# Reviewing antibody designs against a Phyllobacterium ArsR family regulator

The binder, an antibody Fv, covered a mostly helical surface of an ArsR family DNA-binding transcriptional regulator from Phyllobacterium. Hydrophobic side chains lay among charged ones there, beside a short, acidic loop. All structures and outcomes here were computed, and none was measured.

Target: MSETEFFKALADPTRRAVFERLADGEMNATDLRQGFDLSQPAMSQHLAVLRTAGLIAEQKHGRNVLYRINPDGVARIHQWLSRYNAFWPSRVDDLKQLLKEMDQ

Starting design: VH: QVQLQQSGPGLVKPSQTLSLTCGISGDSIVLLLSYWNWLRQSPSRGLEWLGRTNLFLFQTNDYAVSMKSRITINPDTSRNQFSLQLNSVTPEDTAVYYCARKSLGYGSKDLLITDVWGRGTLVTVSS VL: QSVLTQPPSASGTPGQRVTISCSGSSSNIGFGSVNWYQQVPGKPPKLLIYYSNKRPSGVSDRFSGSKSGTSASLAISGLQSEDEADYYCEAKDFKFNEWVFGGGTKLTVL

This is the structural model for those sequences.
């Protein structure tokens, strides 16, 4: 997963909120959707973007599908940020500003 | 290894502001998937979550409903620390205050949750 | 009072299995995951169980967690004297977007 795809996946404020809710615990799509003003198709699209970026995974549990943070995706992002931050801390700040601008 | 060092006064007068600071060593406060919490513990109320800040890409603060009117948690990225301010304290705010990091770590194939706690600071609210 | 309900005390003898219950609501335990903390006197809490049934690295497999409906349970098998501590359950309340704790259970090893 490229760095660009990771940041594009987290550029949307709603997608960031969905990701953060899964960081607090795994859950199915119906429960995850509660508290968001989203249709089922809109939530499914956000989940697809996060899954394709490698940030979340599905875990089948019989008839149920639970979504969770993907450990492999998290490890790659952490490794990238650790290397980037160690050499260019000001560039990490610049990148955060760019993502703020994309929210608008 | 991440370590959390708490500092701040142990005695605060009623109606004043309780202020505590938690310094972070071994990791950055801006680390992705890390949540920086304040909690407290007293014999009468047990263990209470007060609030947290996280700096994934943008600062997001969450506070306990009962604390929202009086609490502020501020990250200070330049000093790699975060603070608690609790306004208008009463004797019922007497407690041991903890800062704690809860992080989603990454192990082999499984997501690992880790926590690191400060040692606690007893704060007494009394005249 | 605490949002999650735990028995105030529990006891057992070495080698026995002890369970500690935690009761909540549909907006917290019923909605999401439960964490458990162990607190030895004079020390801060330590994460024992996360995501209802998973153990951090370094936590003995004598500790296990489960959840059903709006209730959760911590089980300690092969009870040992160093298990004497306070135990707290924790859950996120998704209606109020806050973390809530049980009142704690003092475990005594007889």
């Amino acid at each position: 997963m490229s760095e660009t795809e990771f940041f594009k996946a987290l550029a949307d404020p709603t997608r960031r909120a969905v990701f953060e809710r899964l960081a607090d615990g795994e859950m199915n799509a119906t429960d995850l959707r509660q508290g968001f003003d989203l249709s089922q198709p809109a939530m499914s699209q956000h989940l697809a973007v996060l899954r394709t970026a490698g940030l979340i995974a599905e875990q089948k549990h019989g008839r149920n599908v639970l979504y969770r943070i993907n450990p492999d995706g998290v490890a790659r992002i952490h490794q990238w940020l650790s290397r980037y931050n160690a050499f260019w801390p000001s560039r990490v700040d610049d990148l955060k500003q760019l993502l703020k601008e994309m929210d608008q | 290894q991440v370590q959390l060092q708490q500092s701040g006064p142990g005695l605060v007068k009623p109606s004043q502001t309780l202020s505590l600071t938690c310094g972070i060593s071994g990791d950055s406060i801006v680390l992705l998937l890390s949540y920086w919490n304040w909690l407290r513990q007293s014999p009468s109320r047990g263990l209470e979550w007060l609030g947290r800040t996280n700096l994934f890409l943008f600062q997001t603060n969450d506070y306990a409903v009962s604390m929202k009117s009086r609490i502020t948690i501020n990250p200070d990225t330049s000093r790699n620390q975060f603070s608690l301010q609790l306004n208008s304290v009463t004797p019922e705010d007497t407690a041991v205050y903890y800062c704690a990091r809860k992080s989603l770590g990454y192990g082999s194939k499984d997501l690992l949750i880790t926590d690191v706690w400060g040692r606690g600071t007893l704060v007494t609210v009394s005249s | 009072q605490s949002v999650l309900t735990q028995p105030p005390s529990a006891s057992g003898t070495p080698g026995q299995r002890v369970t500690i219950s935690c009761s909540g609501s549909s907006s917290n335990i019923g909605f999401g995951s439960v964490n458990w903390y162990q607190q030895v006197p004079g020390k801060p809490p330590k994460l024992l169980i996360y995501y209802s049934n998973k153990r951090p690295s370094g936590v003995s497999d004598r500790f296990s967690g489960s959840k059903s409906g709006t209730s959760a349970s911590l089980a300690i098998s092969g009870l040992q004297s160093e298990d004497e501590a306070d135990y707290y359950c924790e859950a996120k309340d998704f209606k109020f977007n806050e973390w809530v704790f049980g009142g704690g259970t003092k475990l005594t090893v007889l």

HC and LC mark the binder's heavy and light chains, each numbered sequentially. Every design was made from and compared with the template, the best design up to that point.

## HC L55V and HC L57W

With HC L55V and L57W in CDR-H2, predicted binding was unchanged. HC L55 had only grazed target K96, and valine made no lasting contact. The tryptophan kept the leucine's packing on target L10 and traded L99 for R16 and E20, hydrogen bonding to the latter. Gains and losses may have balanced.

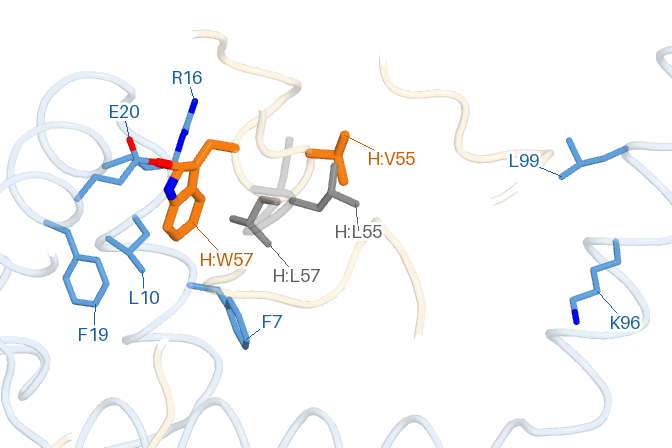
HC L57W and L55V near target L10, R16, E20, K96 and L99, with old side chains gray, new ones orange and target residues blue. Here and below, any dashes link polar atoms that lie close in one sampled model; the text follows the consensus of the predictions, so the two can differ.

## HC L31M and LC Y51N

HC L31M with LC Y51N ranked lower. In CDR-H1, the methionine gave up packing on target H78. In CDR-L2, the tyrosine had hydrogen bonded to the target A23 backbone and rested on G25, whereas the shorter asparagine held neither. Either loss could have mattered.

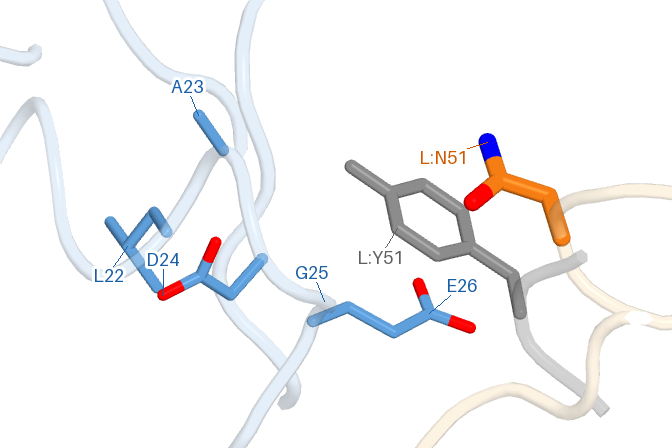
LC Y51N beside target A23, D24 and G25.

## HC S28Y and HC L33V

The CDR-H1 mutations HC S28Y and L33V left the ranking about level. The tyrosine reached target S90, where serine had made no steady contact. The smaller valine lost target F19 and V74 and only brushed I77 and L81. New packing, including HC F56 on target F7 and L81, perhaps compensated.

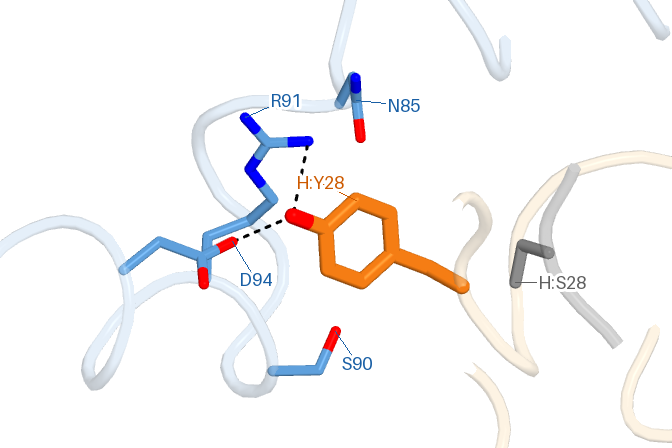
HC S28Y near target S90 and R91.

## HC Y106P and LC W99R

Predicted binding held steady with HC Y106P and LC W99R, although the pose moved. In CDR-H3, proline kept target A75 and H78 but lost V74. In CDR-L3, arginine replaced packing on target D24 with a salt bridge. Neither aromatic ring seemed indispensable in this combination.

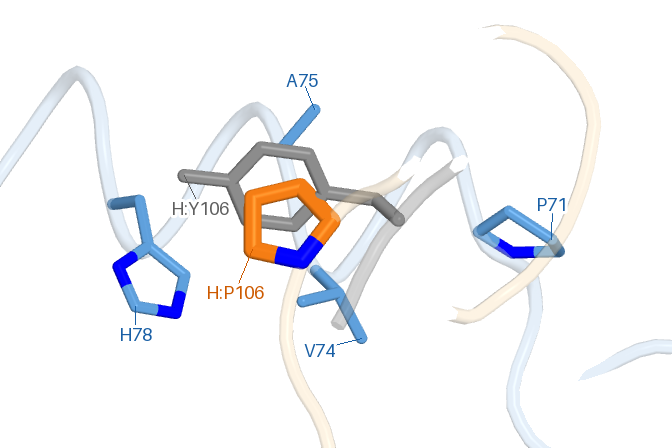
HC Y106P with target V74, A75 and H78.

## HC Y35L and HC Y106H

Combining HC Y35L and Y106H was expected to reduce affinity. HC Y35 in CDR-H1 had lightly touched target E20 and A23, while HC Y106 had covered target V74, A75 and H78. The variant could not be placed reliably, so contacts could not explain the decline.

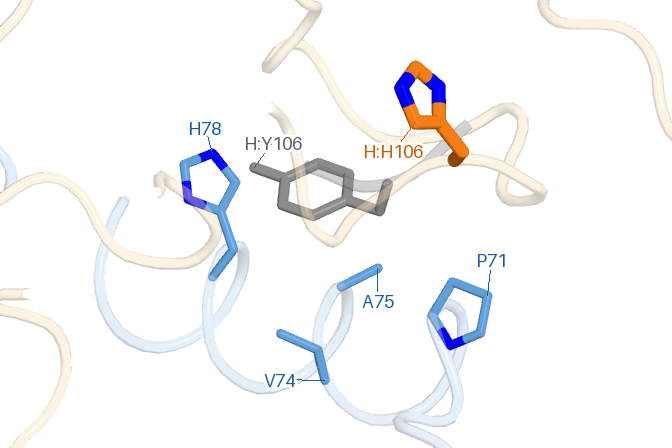
HC Y106H with target P71, V74, A75 and H78.

## HC L33F and HC S108T

HC L33F plus S108T ranked alongside the template. In a shifted pose, phenylalanine kept target F19 and exchanged V74 for L10 and I77, suggesting room for a larger hydrophobic group. In CDR-H3, threonine dropped the serine's faint contact with target D72.

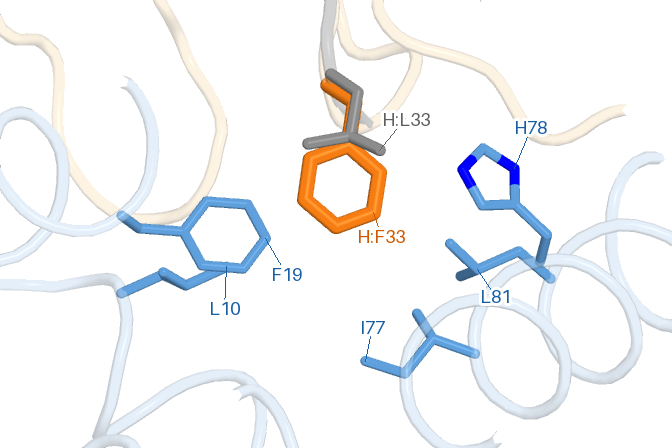
HC L33F near target L10, F19 and I77, with the old binder laid onto the new pose.

## HC L33E and HC L111D

Predicted binding was greatly reduced by HC L33E and L111D, and no reliable pose emerged. HC L33 had packed on target F19 and V74, and HC L111 in CDR-H3 on target I69 and P71. Burying carboxylates against such nonpolar groups is costly, a plausible cause that could not be assigned to either mutation alone.

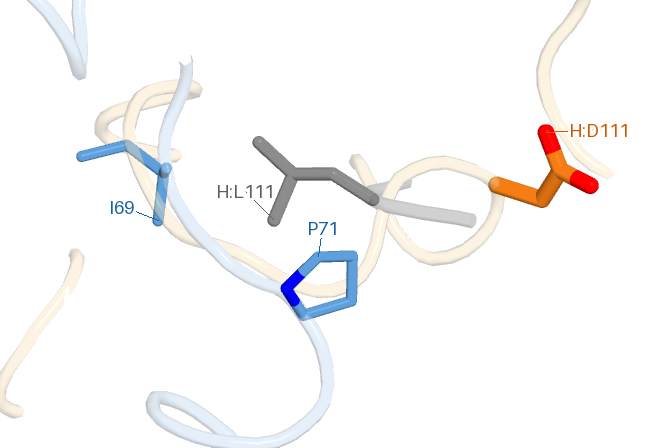
HC L111D near target I69 and P71, with the variant laid onto the earlier design's pose.

## HC F58L and HC L111R

HC F58L and L111R produced no clear change in predicted binding. In CDR-H2, the leucine retained target R16 but lost L99 and K100. The arginine left target I69 and P71, and as the pose shifted, neighbouring HC L112 took over both. That substitution of one leucine for another may explain the tolerance.

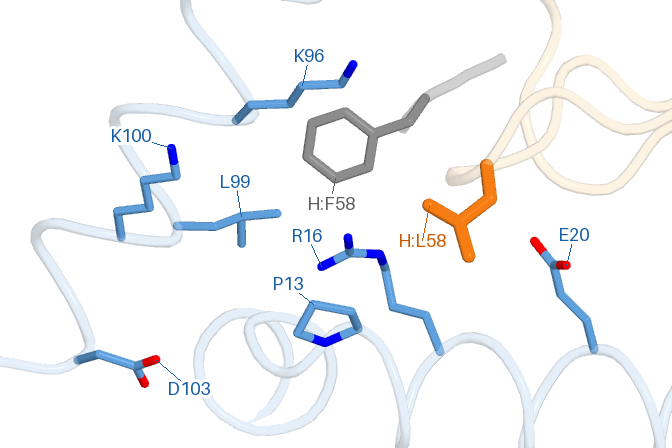
HC F58L near target R16, L99 and K100.

## HC L57H and HC Y106F

The design carrying HC L57H and Y106F ranked lower. Histidine exchanged hydrophobic packing on target L10 and L99 for packing and a hydrogen bond at E20. Phenylalanine kept target A75 and H78 but not V74, and the pose moved. The earlier tryptophan had reached E20 while keeping L10, so losing L10 may have contributed.

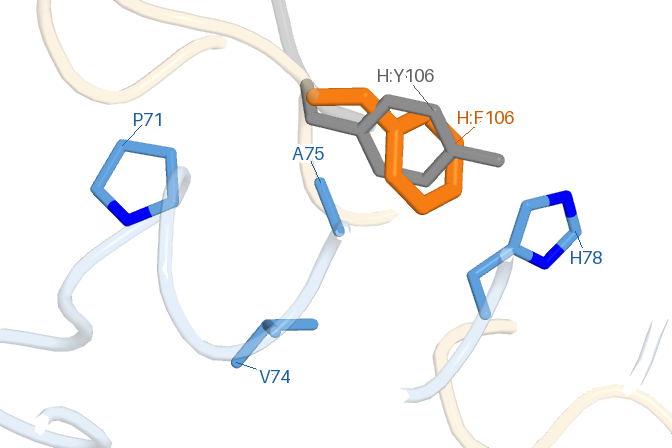
HC Y106F with target V74, A75 and H78.

## HC R52F and HC L111T

HC R52F together with L111T was expected to reduce affinity sharply. The model gave no trustworthy pose. Phenylalanine could not replace the CDR-H2 arginine's salt bridge to target D24, and threonine offered less nonpolar surface for target I69 and P71. Since HC L111 had been replaced once without penalty, the salt bridge was the likelier cause, though it was not tested alone.

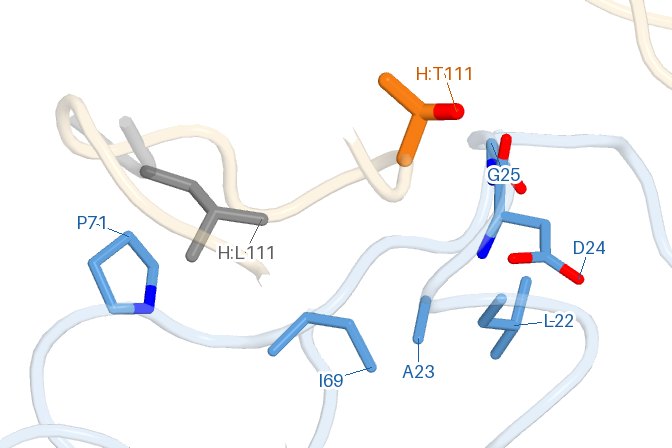
HC L111T near target I69 and P71, with the variant laid onto the earlier design's pose.

## HC V30I and LC F31I

With HC V30I and LC F31I, predicted binding improved, and this design became the template. In CDR-H1, isoleucine just reached target N85, where valine had no steady partner. In CDR-L1, isoleucine kept target D31 but gave up M27 and Q34. LC Y51 gained packing on target A23, while other contacts disappeared. These exchanges offered no clear explanation for the gain.

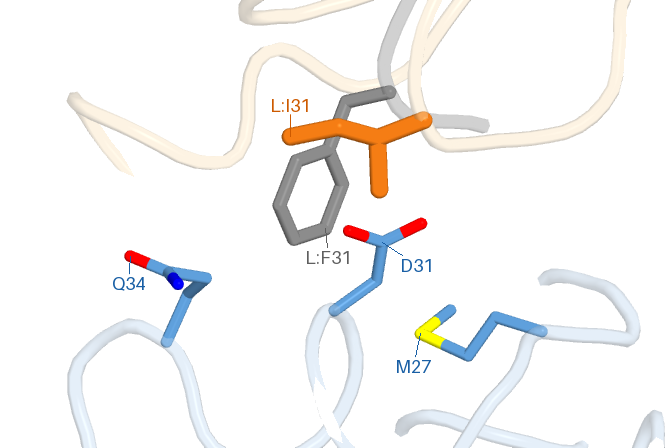
LC F31I beside target M27, D31 and Q34.

## HC L32F and LC F94Y

HC L32F with LC F94Y ranked higher, and both were carried forward. In this template, HC L32 of CDR-H1 had packed on target L81. Phenylalanine covered I77 as well, possibly filling the hydrophobic patch better, although HC L33 lost I77. The CDR-L3 tyrosine kept its predecessor's packing on target R21 and M27.

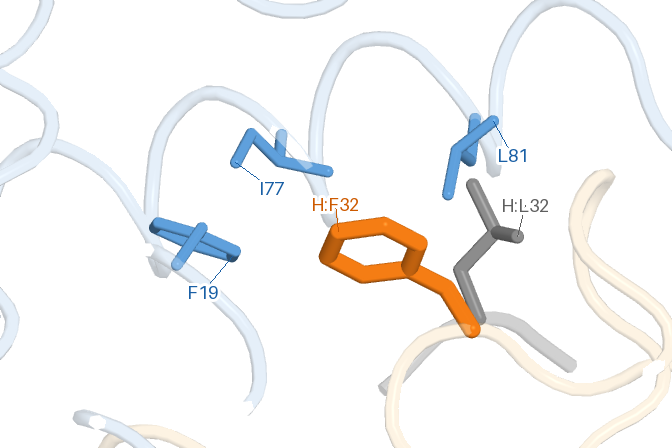
HC L32F with target F19, I77 and L81.

## HC Y106D and LC G30R

The pairing of HC Y106D and LC G30R was expected to enhance affinity, and it became the next template. Aspartate surrendered the tyrosine's packing on target P71 and A75 and only skimmed H78. In CDR-L1, arginine formed a salt bridge with target D31, which glycine had scarcely touched. The pose shifted, bringing HC L33 onto target I77 and H78 and taking HC L111 off I69 and P71. The added charge pair was a plausible benefit, but its share was unknown.

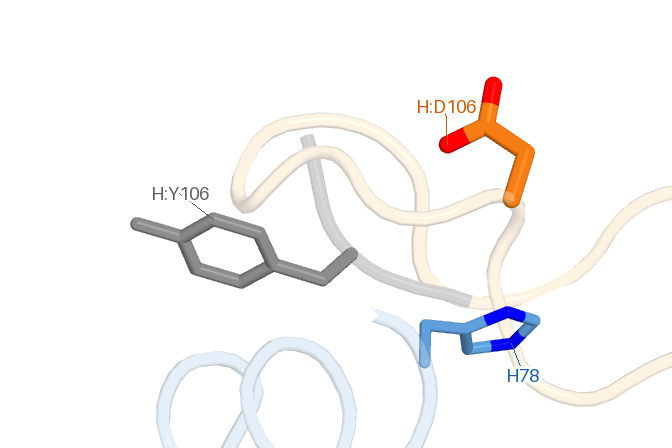
HC Y106D near target H78, with the old binder laid onto the new pose.

## HC Y35W and LC K92R

Predicted binding was reduced with HC Y35W and LC K92R. Tryptophan packed on target E20 and A23 but lost the hydrogen bond that tyrosine now made to E20. In CDR-L3, arginine kept the lysine's salt bridge to target D24 without its packing. The pose changed and HC R52 lost its own bridge to D24, suggesting a disturbed polar network.

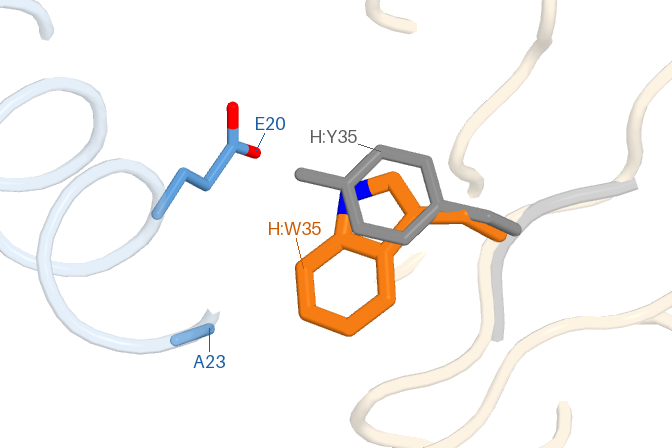
HC Y35W beside target E20 and A23.

## HC L31G and HC Y35W

HC L31G combined with Y35W ranked below the template. Neither leucine nor glycine at HC 31 held the target steadily, though glycine may have loosened the loop. In an altered pose, tryptophan packed only on target A23 and again lacked the E20 hydrogen bond. That recurring loss pointed toward a role for the tyrosine hydroxyl.

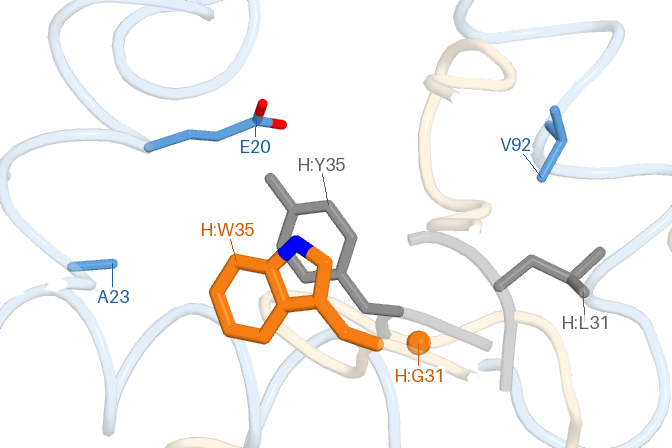
HC Y35W and L31G with target E20, A23 and V92.

## HC L57P and HC Q59P

The CDR-H2 mutations HC L57P and Q59P were expected to reduce affinity. HC P57 kept target L10 and swapped F19 for F6, but lost the leucine's backbone hydrogen bond to R16. HC P59 lost a marginal contact with target L99. Proline restricts the backbone and lacks an amide hydrogen, so the pair may have reshaped the loop, consistent with the shifted pose.

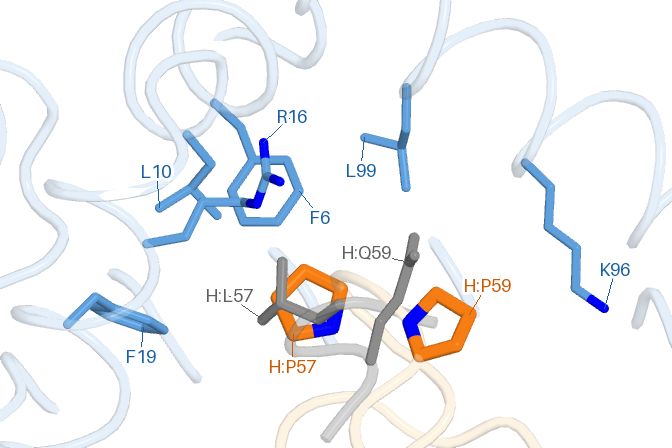
HC L57P and Q59P near target F6, L10, R16, F19 and L99.

## What this target wants from a binder

The best design carried HC V30I, L32F and Y106D with LC G30R, F31I and F94Y. It ranked far higher than the start, and its interface was modelled with confidence.

Final design: VH: QVQLQQSGPGLVKPSQTLSLTCGISGDSIILFLSYWNWLRQSPSRGLEWLGRTNLFLFQTNDYAVSMKSRITINPDTSRNQFSLQLNSVTPEDTAVYYCARKSLGDGSKDLLITDVWGRGTLVTVSS VL: QSVLTQPPSASGTPGQRVTISCSGSSSNIRIGSVNWYQQVPGKPPKLLIYYSNKRPSGVSDRFSGSKSGTSASLAISGLQSEDEADYYCEAKDYKFNEWVFGGGTKLTVL

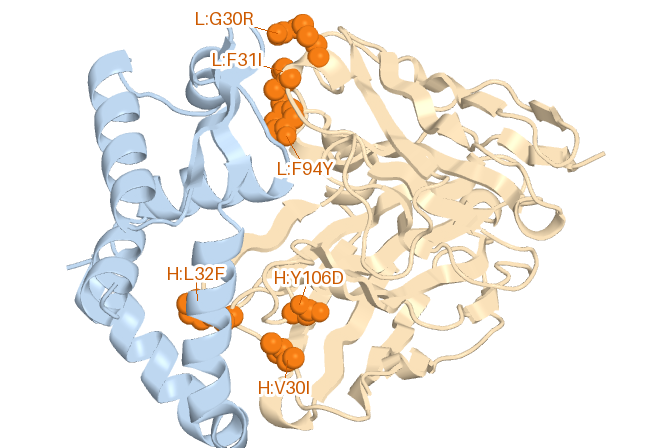
The final complex, with the target pale blue, the binder pale orange and side chains that differ from the start as orange spheres.

The predictions favored positive side chains opposite the target's acids. HC R52 bridged target E20 and D24, while LC R30, K54 and K92 paired with target D31, E26 and D24, respectively. They also favored hydrogen-bonding tyrosines, with HC Y35 at target E20 and LC Y51 at the target A23 backbone. Every design that replaced either tyrosine ranked lower.

On the helices, the models favored leucines and aromatic rings. HC F32 and L33 covered target I77, H78, L81 and L95, and HC F56, L57 and F58 covered target L10, F19, V92 and K96. HC L104 lay on target F19, A23 and V74, and HC L112 on target I69, P71 and V74. HC 106 did not appear to need a ring.

The predictions argued against acids at HC 33 and 111 together, prolines at HC 57 and 59, and giving up HC R52. Because mutations always came in pairs, each lesson about a single position remained an inference.